User: Which surface of the cyanobacterial immunity protein Imm1 does this nanobody cover?

Target: MFVLDLSVEKWVGPLDEGHLIDNPTWQQIESAICELDGKTKTLVTLGADEETYMTIGGGKGGKYIVSVTFDNIDFYNSVDRSLGSKMEKLVVGGQLGNYPAKISVDLQTALLAAQTFARSGELEESVTWENSESLAMVGSAR

Starting binder: DVQLQESGGGLVQAGGSLRLSCAASGSSLSDYVTGWWRQAPGKEREFVARISISGTIRLADSVKGRFTISIDSAENTLALQMNRLKPEDTAVYYCFAYFFIDYWGQGTQVTVSS

In silico complex, binder last:
Amino acid sequence: MFVLDLSVEKWVGPLDEGHLIDNPTWQQIESAICELDGKTKTLVTLGADEETYMTIGGGKGGKYIVSVTFDNIDFYNSVDRSLGSKMEKLVVGGQLGNYPAKISVDLQTALLAAQTFARSGELEESVTWENSESLAMVGSAR
Amino acid sequence: DVQLQESGGGLVQAGGSLRLSCAASGSSLSDYVTGWWRQAPGKEREFVARISISGTIRLADSVKGRFTISIDSAENTLALQMNRLKPEDTAVYYCFAYFFIDYWGQGTQVTVSS
């Protein structure tokens, strides 16, 4: 597969007891994404190299955010066009954050995006992707 | 969420130096991809420099050898040391942090006179 490692979190209080899996199978990746619960397991990272990776966060309420980069400079989010820019709370990376509703996707969308990226390093064509800069929240950083 | 505030901009003659600072609050900068972008009047925002979460540095070709980016973890600040400034470096400089969405400061003006 294009993806060479799988990073998973497991929060025990303030400590991340997660681990890295080298050369993961799709079944290992799928299980890690499905185990996201928005509590102790809130972030999964699919790595091809230091600059090329997909990050999937969330899990609470069946809501996920998906981020992809190929250079660690420009980032792309999966987008659900039926949703607006109203801010919603989601736990990702063990931290409560505020995210536009439209970058939340369901489990099926997250899994499709992950499968295509894991196998071929491509952005899934049936998923809508937007550059994170176009989604930027000027003023919300306050 | 993280809040970002730039400082250190100003007017400087070509060949001079400036050091920009970005104070972060609300979260540790170590949890973010962090960097600097700039925007000249009438132009699109341009990448300048970034530090990955793992600490790997990338600089735009136009600033390599002249600019240095660093994080002070104890002070939770991001810095951009700018040497050998050129009129082409005139822009508003924005502090930037990324974790699933972009976080931007309000910007600081750098003006390089010839």

Advisor: It covers a face of strands and the loops around them. Its CDR3 lies against target Ile65, Phe75, Val92 and Tyr99, while CDR2 meets target Glu50, Glu51 and Asn72. Numbering runs sequentially along each chain, with no antibody scheme. The structures are models, so every effect on binding is a prediction rather than a measurement.

User: Each swap is in the binder and goes onto the best design so far, the parent sequence. Does isoleucine 101 to threonine bind better or worse?

Advisor: Far worse, by prediction. Ile101 in CDR3 rests against target Tyr99 and Pro100, whereas the mutant has no reliable placement. A smaller, polar side chain probably suits those rings poorly.

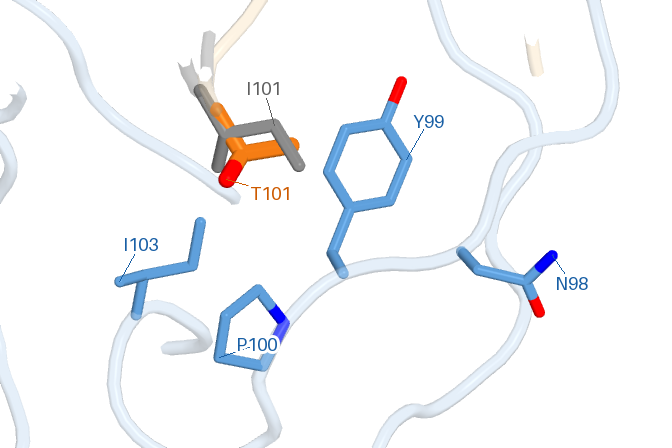
Isoleucine 101 to threonine near target Tyr99 and Pro100, with the old side chain gray, the new one orange and target residues blue. Each close-up shows one of several predicted models, with close polar atoms joined by dashes; the text goes by what most predictions agree on, which may be fewer bonds.

User: What does valine 33 to tyrosine, with serine 52 to glutamate, do to binding?

Advisor: It weakens predicted binding greatly, leaving no dependable pose. Val33 in CDR1 contacts target Phe75, and Ser52 in CDR2 grazes target Glu50 and Asn72. Crowding or charge repulsion could be responsible.

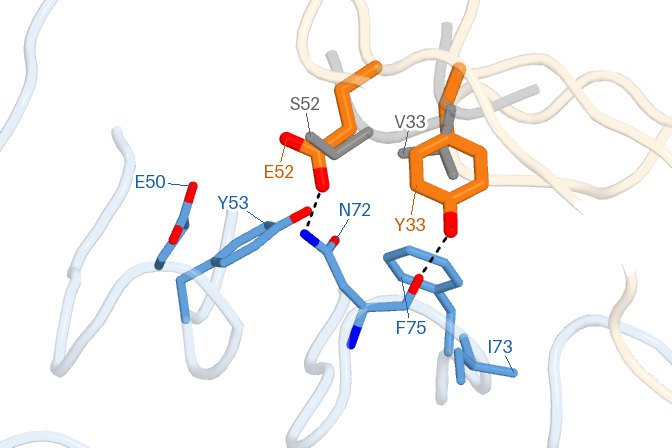
Valine 33 to tyrosine and serine 52 to glutamate near target Glu50, Asn72 and Phe75.

User: Characterise the outcome of tyrosine 103 to aspartate.

Advisor: Impaired binding is predicted. This CDR3 position trades a faint contact with target Asn98 for another with target Arg142, which hardly explains the drop.

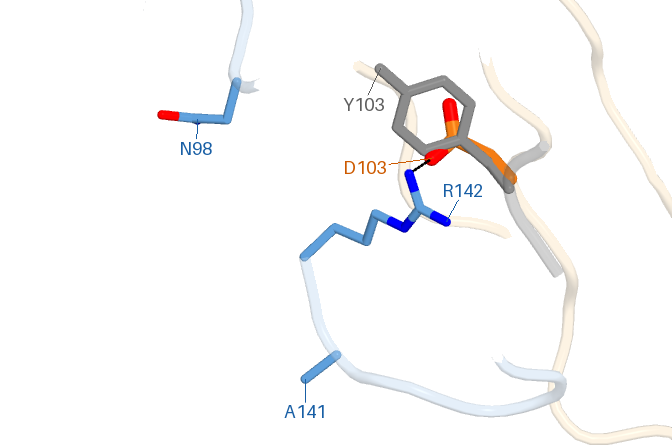
Tyrosine 103 to aspartate near target Asn98 and Arg142.

User: Does arginine 58 to lysine, with phenylalanine 100 to tyrosine, retain less affinity?

Advisor: Yes, far less is predicted, and the pose becomes uncertain. Arg58 in CDR2 makes a salt bridge with target Glu51. Phe100 in CDR3 nestles among target Leu43, Thr55, Ile65, Ser67, Val92 and Tyr99, a largely nonpolar pocket that may not welcome a hydroxyl.

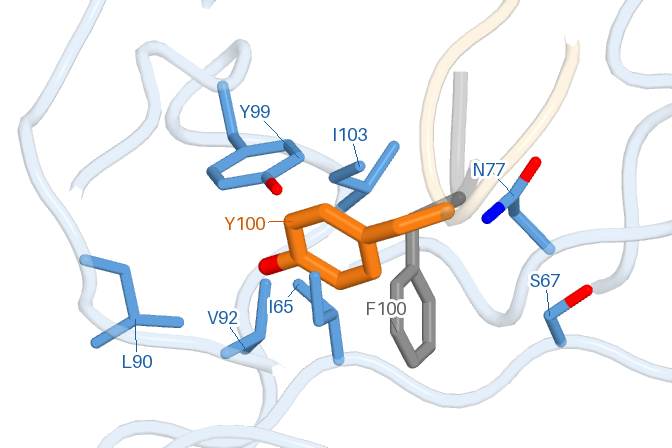
Phenylalanine 100 to tyrosine, overlaid on the parent's pose near target Ile65, Val92 and Tyr99.

User: Does aspartate 31 to glycine, with phenylalanine 100 to tyrosine, hold on more tightly?

Advisor: Seemingly not; its modelled grip loosens sharply, with no trustworthy pose. Glycine cannot make the side-chain hydrogen bond from CDR1's Asp31 to target Gln95. Binder Tyr100 is the shared suspect in these two mutants, though neither isolates it.

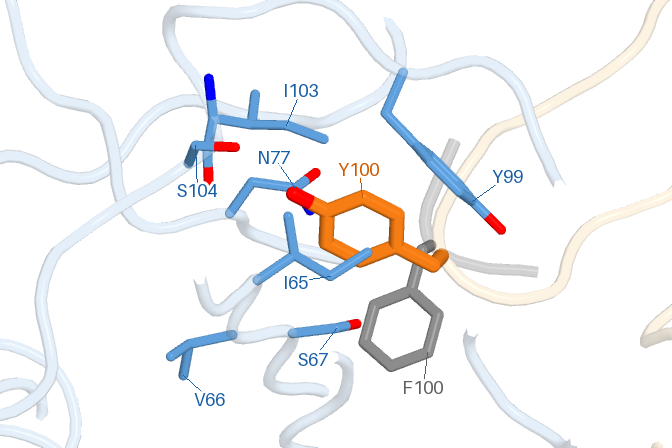
Phenylalanine 100 to tyrosine, overlaid on the parent's pose near target Ile65, Ser67 and Asn77.

User: Give a verdict on isoleucine 53 to arginine: tighter, looser or the same?

Advisor: Tighter in the prediction, so it joins the parent sequence. Ile53 in CDR2 has no lasting contact, and arginine only brushes target Leu43. A positive charge may suit this acidic target, but the contacts don't establish that.

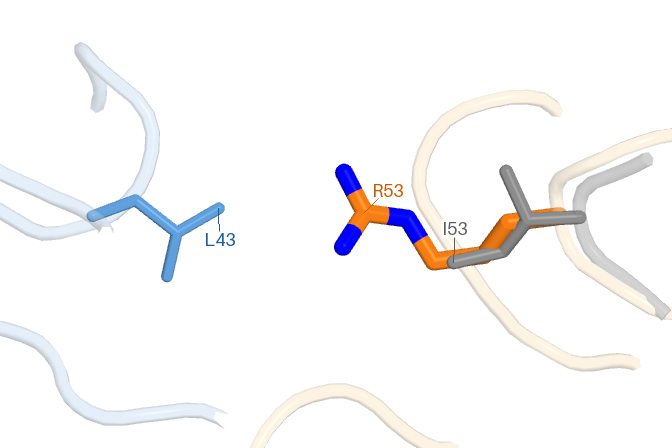
Isoleucine 53 to arginine near target Leu43.

User: I'm considering ordering tyrosine 98 to phenylalanine with phenylalanine 100 to methionine. Better or worse?

Advisor: Better; predicted binding improves, and both carry forward. CDR3 position 98 keeps target Phe75 but loses its hydrogen bond to target Ser67 and its contact with Ser132. Binder Met100 retains target Thr55, Ile65, Val92 and Tyr99, plus the backbone hydrogen bond to Asn77. Flexible methionine may fit more comfortably, though either swap could supply the gain.

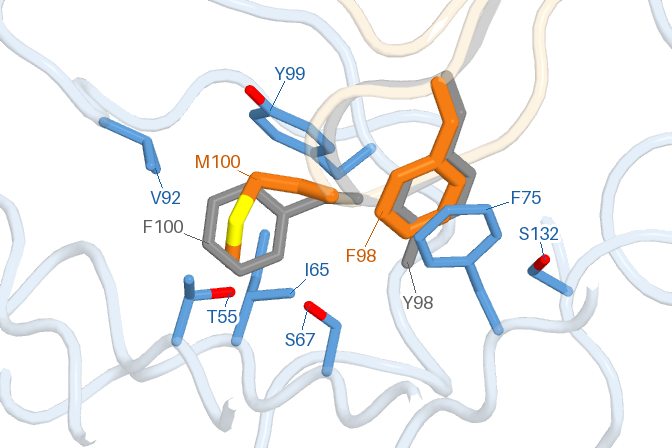
Tyrosine 98 to phenylalanine and phenylalanine 100 to methionine near target Ile65, Phe75 and Val92.

User: What does valine 33 to glycine, with arginine 50 to glycine, do?

Advisor: It weakens computed binding severely. Binder Val33 gives up target Asn72 and Phe75. Arg50 in CDR2 loses a salt bridge to target Glu51 and hydrogen bonds to the backbone of Asp71 and Asn72. Neither glycine offers a replacement.

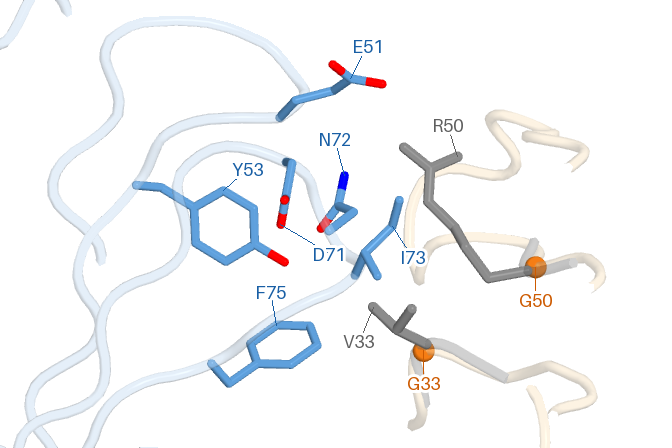
Valine 33 to glycine and arginine 50 to glycine near target Glu51, Asn72 and Phe75.

User: Characterise valine 33 to histidine with methionine 100 to valine.

Advisor: Heavily impaired binding is expected, with no credible pose. Histidine may crowd target Asn72 and Phe75, while valine may be too short for the pocket methionine fills.

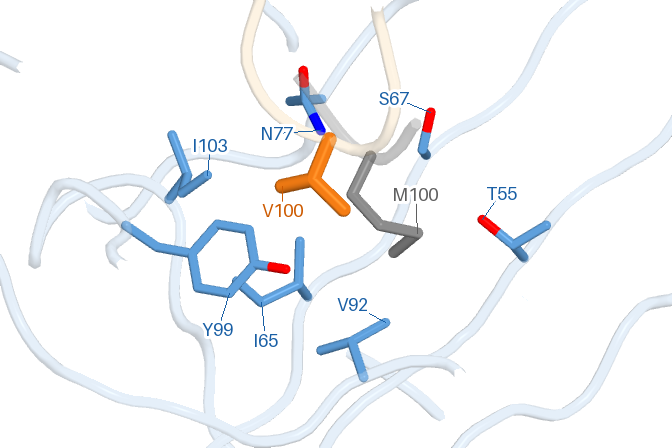
Methionine 100 to valine near target Thr55, Ile65 and Val92.

User: Does arginine 50 to lysine, with aspartate 102 to valine, retain less affinity?

Advisor: Yes, much less in the model. Lysine abandons arginine's partners for target Ile73, Asp74 and Glu133. In CDR3, valine still touches target Ser132 and Glu133 but loses aspartate's hydrogen bonds to them. The new salt bridges apparently don't compensate.

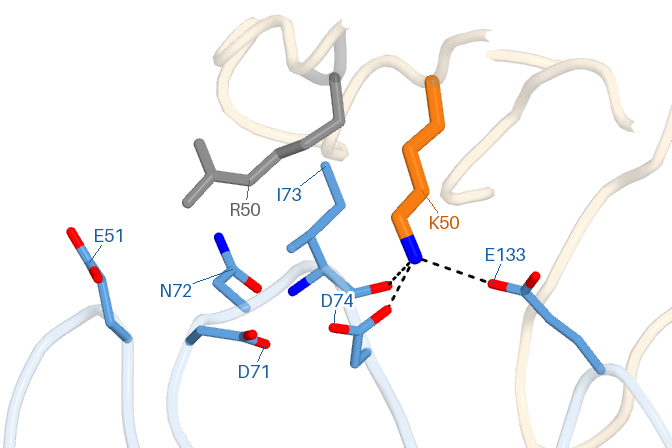
Arginine 50 to lysine near target Glu51, Asp74 and Glu133.

User: Does serine 54 to threonine, with phenylalanine 99 to leucine, hold on more tightly?

Advisor: Seemingly not; its predicted grip loosens. Thr54 in CDR2 gains a hydrogen bond to target Glu50, but CDR3's Leu99 loses the ring's contacts with target Leu43 and Val92. The lost packing probably matters more.

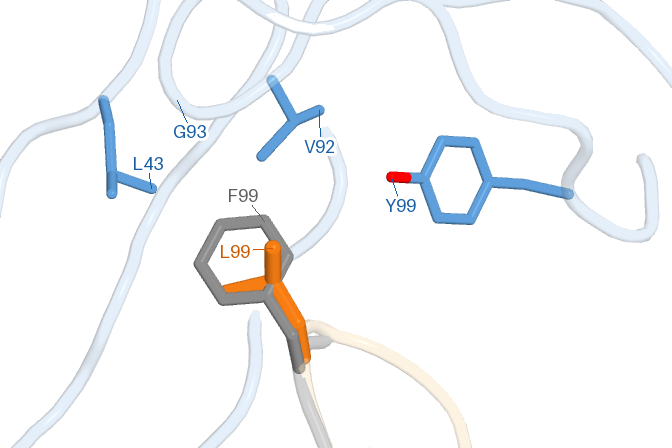
Phenylalanine 99 to leucine near target Leu43 and Val92.

User: Your verdict on arginine 58 to serine with isoleucine 101 to tyrosine?

Advisor: Much looser, as computed. Serine drops the salt bridge to target Glu51. Tyrosine adds target Ile103, Leu135 and Ala136, but binder Met100 loses target Tyr99, so the ring may displace its neighbour.

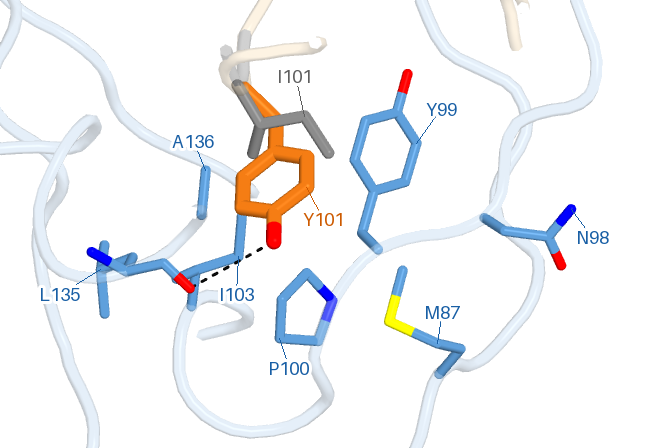
Isoleucine 101 to tyrosine near target Tyr99, Pro100 and Leu135.

User: Would threonine 34 to valine, with threonine 56 to serine, bind better or worse?

Advisor: Better by prediction, and both enter the parent sequence. CDR1 position 34 makes no steady contact either way. CDR2 position 56 loses its hydrogen bond to target Glu50, and binder Arg58 loses its salt bridge. These contacts don't explain the gain.

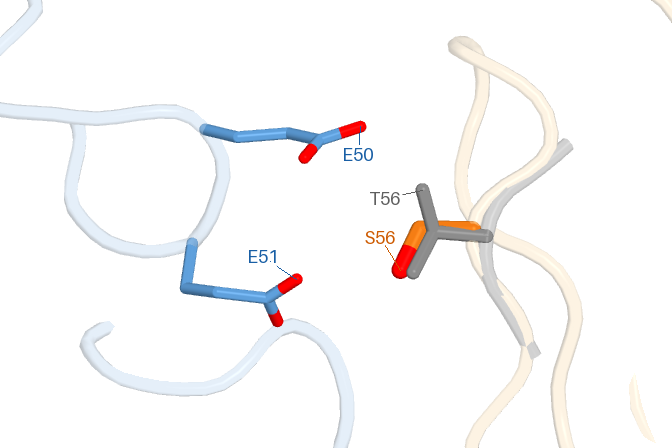
Threonine 56 to serine near target Glu50 and Glu51.

User: What does arginine 50 to glycine, with isoleucine 101 to leucine, do?

Advisor: It weakens predicted binding. Binder Arg50's polar network disappears, although Arg58 regains target Glu51, perhaps softening the loss. Leucine keeps target Pro100 but exchanges Tyr99 for Met137.

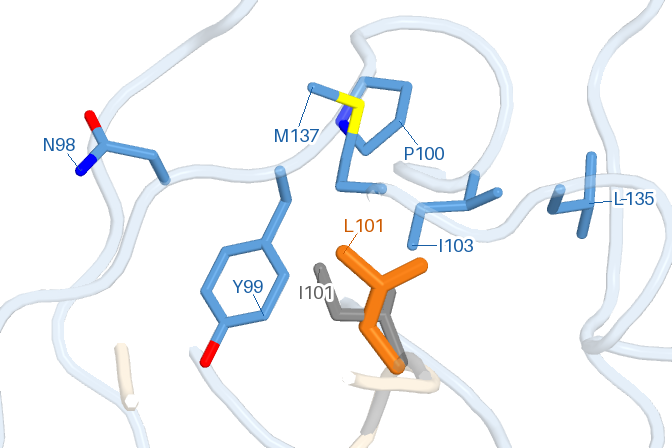
Isoleucine 101 to leucine near target Tyr99, Pro100 and Met137.

User: Characterise arginine 58 to glycine with isoleucine 101 to methionine.

Advisor: Essentially unchanged binding is predicted, and the parent sequence stays. Binder Arg58 only skims the target here, so it seems dispensable, and methionine preserves the contacts with target Tyr99 and Pro100.

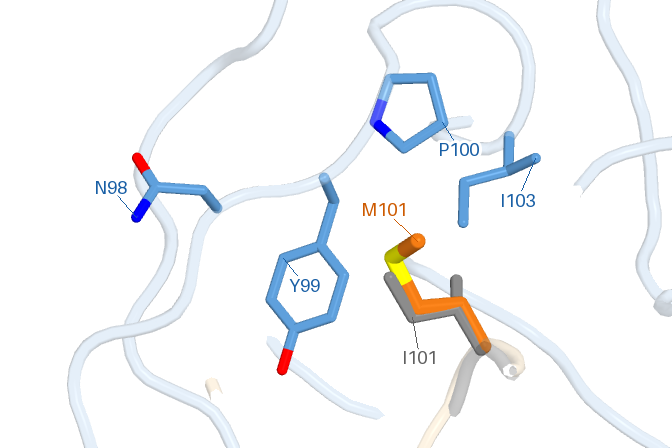
Isoleucine 101 to methionine near target Tyr99 and Pro100.

User: Does valine 33 to tryptophan, with phenylalanine 98 to leucine, retain less affinity?

Advisor: Yes, far less is expected, and its placement is unresolved. Both binder positions contact target Phe75, so adding bulk at one and removing a ring at the other may spoil the fit.

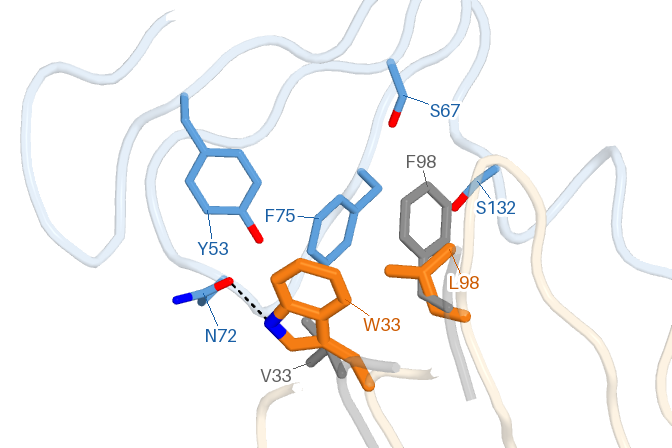
Valine 33 to tryptophan and phenylalanine 98 to leucine near target Ser67, Asn72 and Phe75.

User: Does phenylalanine 98 to leucine alone hold on more tightly than the parent sequence?

Advisor: Seemingly not; its modelled grip loosens greatly. Leucine still meets target Phe75 but loses Ser67, while binder Phe96 loses Phe75 and Val33 loses Asn72. An aromatic ring appears to support this whole patch. This swap suffices for a large drop, leaving the tryptophan's own effect unknown.

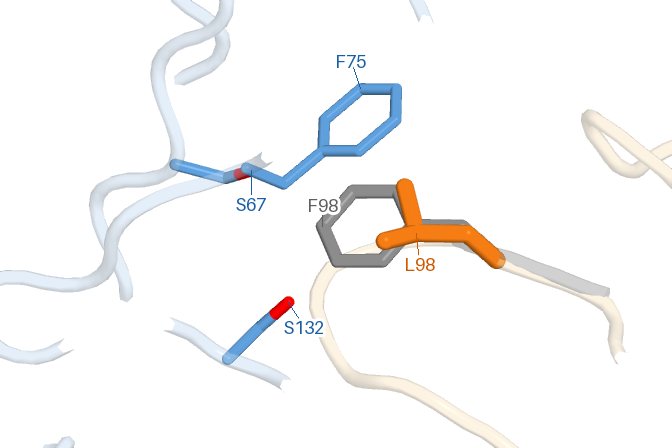
Phenylalanine 98 to leucine near target Ser67 and Phe75.

User: Which design comes out best, and what does this target want?

Advisor: The best carries isoleucine 53 to arginine, tyrosine 98 to phenylalanine, phenylalanine 100 to methionine, threonine 34 to valine and threonine 56 to serine. It is predicted to bind far better than the start, with a confidently modelled interface.

Final binder: DVQLQESGGGLVQAGGSLRLSCAASGSSLSDYVVGWWRQAPGKEREFVARISRSGSIRLADSVKGRFTISIDSAENTLALQMNRLKPEDTAVYYCFAFFMIDYWGQGTQVTVSS

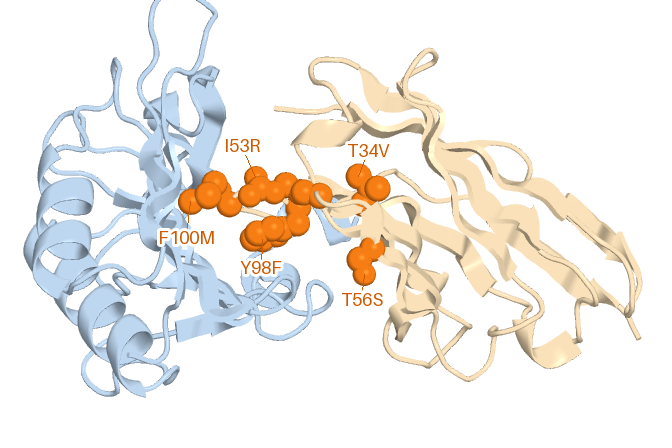
The final complex, with the target pale blue, the binder pale orange and side chains that differ from the start as orange spheres.

The predictions favor a hydrophobic CDR3: an aromatic ring at 98 against target Phe75, phenylalanine at 99 against Leu43 and Val92, methionine at 100 in the Ile65 pocket, and isoleucine or methionine at 101 against Tyr99 and Pro100. Around it, they favor the binder's compact Val33, Arg50 for target Glu51 and the nearby backbone, Asp102 for target Ser132 and Glu133, and Arg53.

They disfavor leucine at binder position 98, threonine at 101 and aspartate at 103. Less certainly, because the swaps come in pairs, they argue against bulky rings at 33, tyrosine or valine at 100, and replacing Arg50.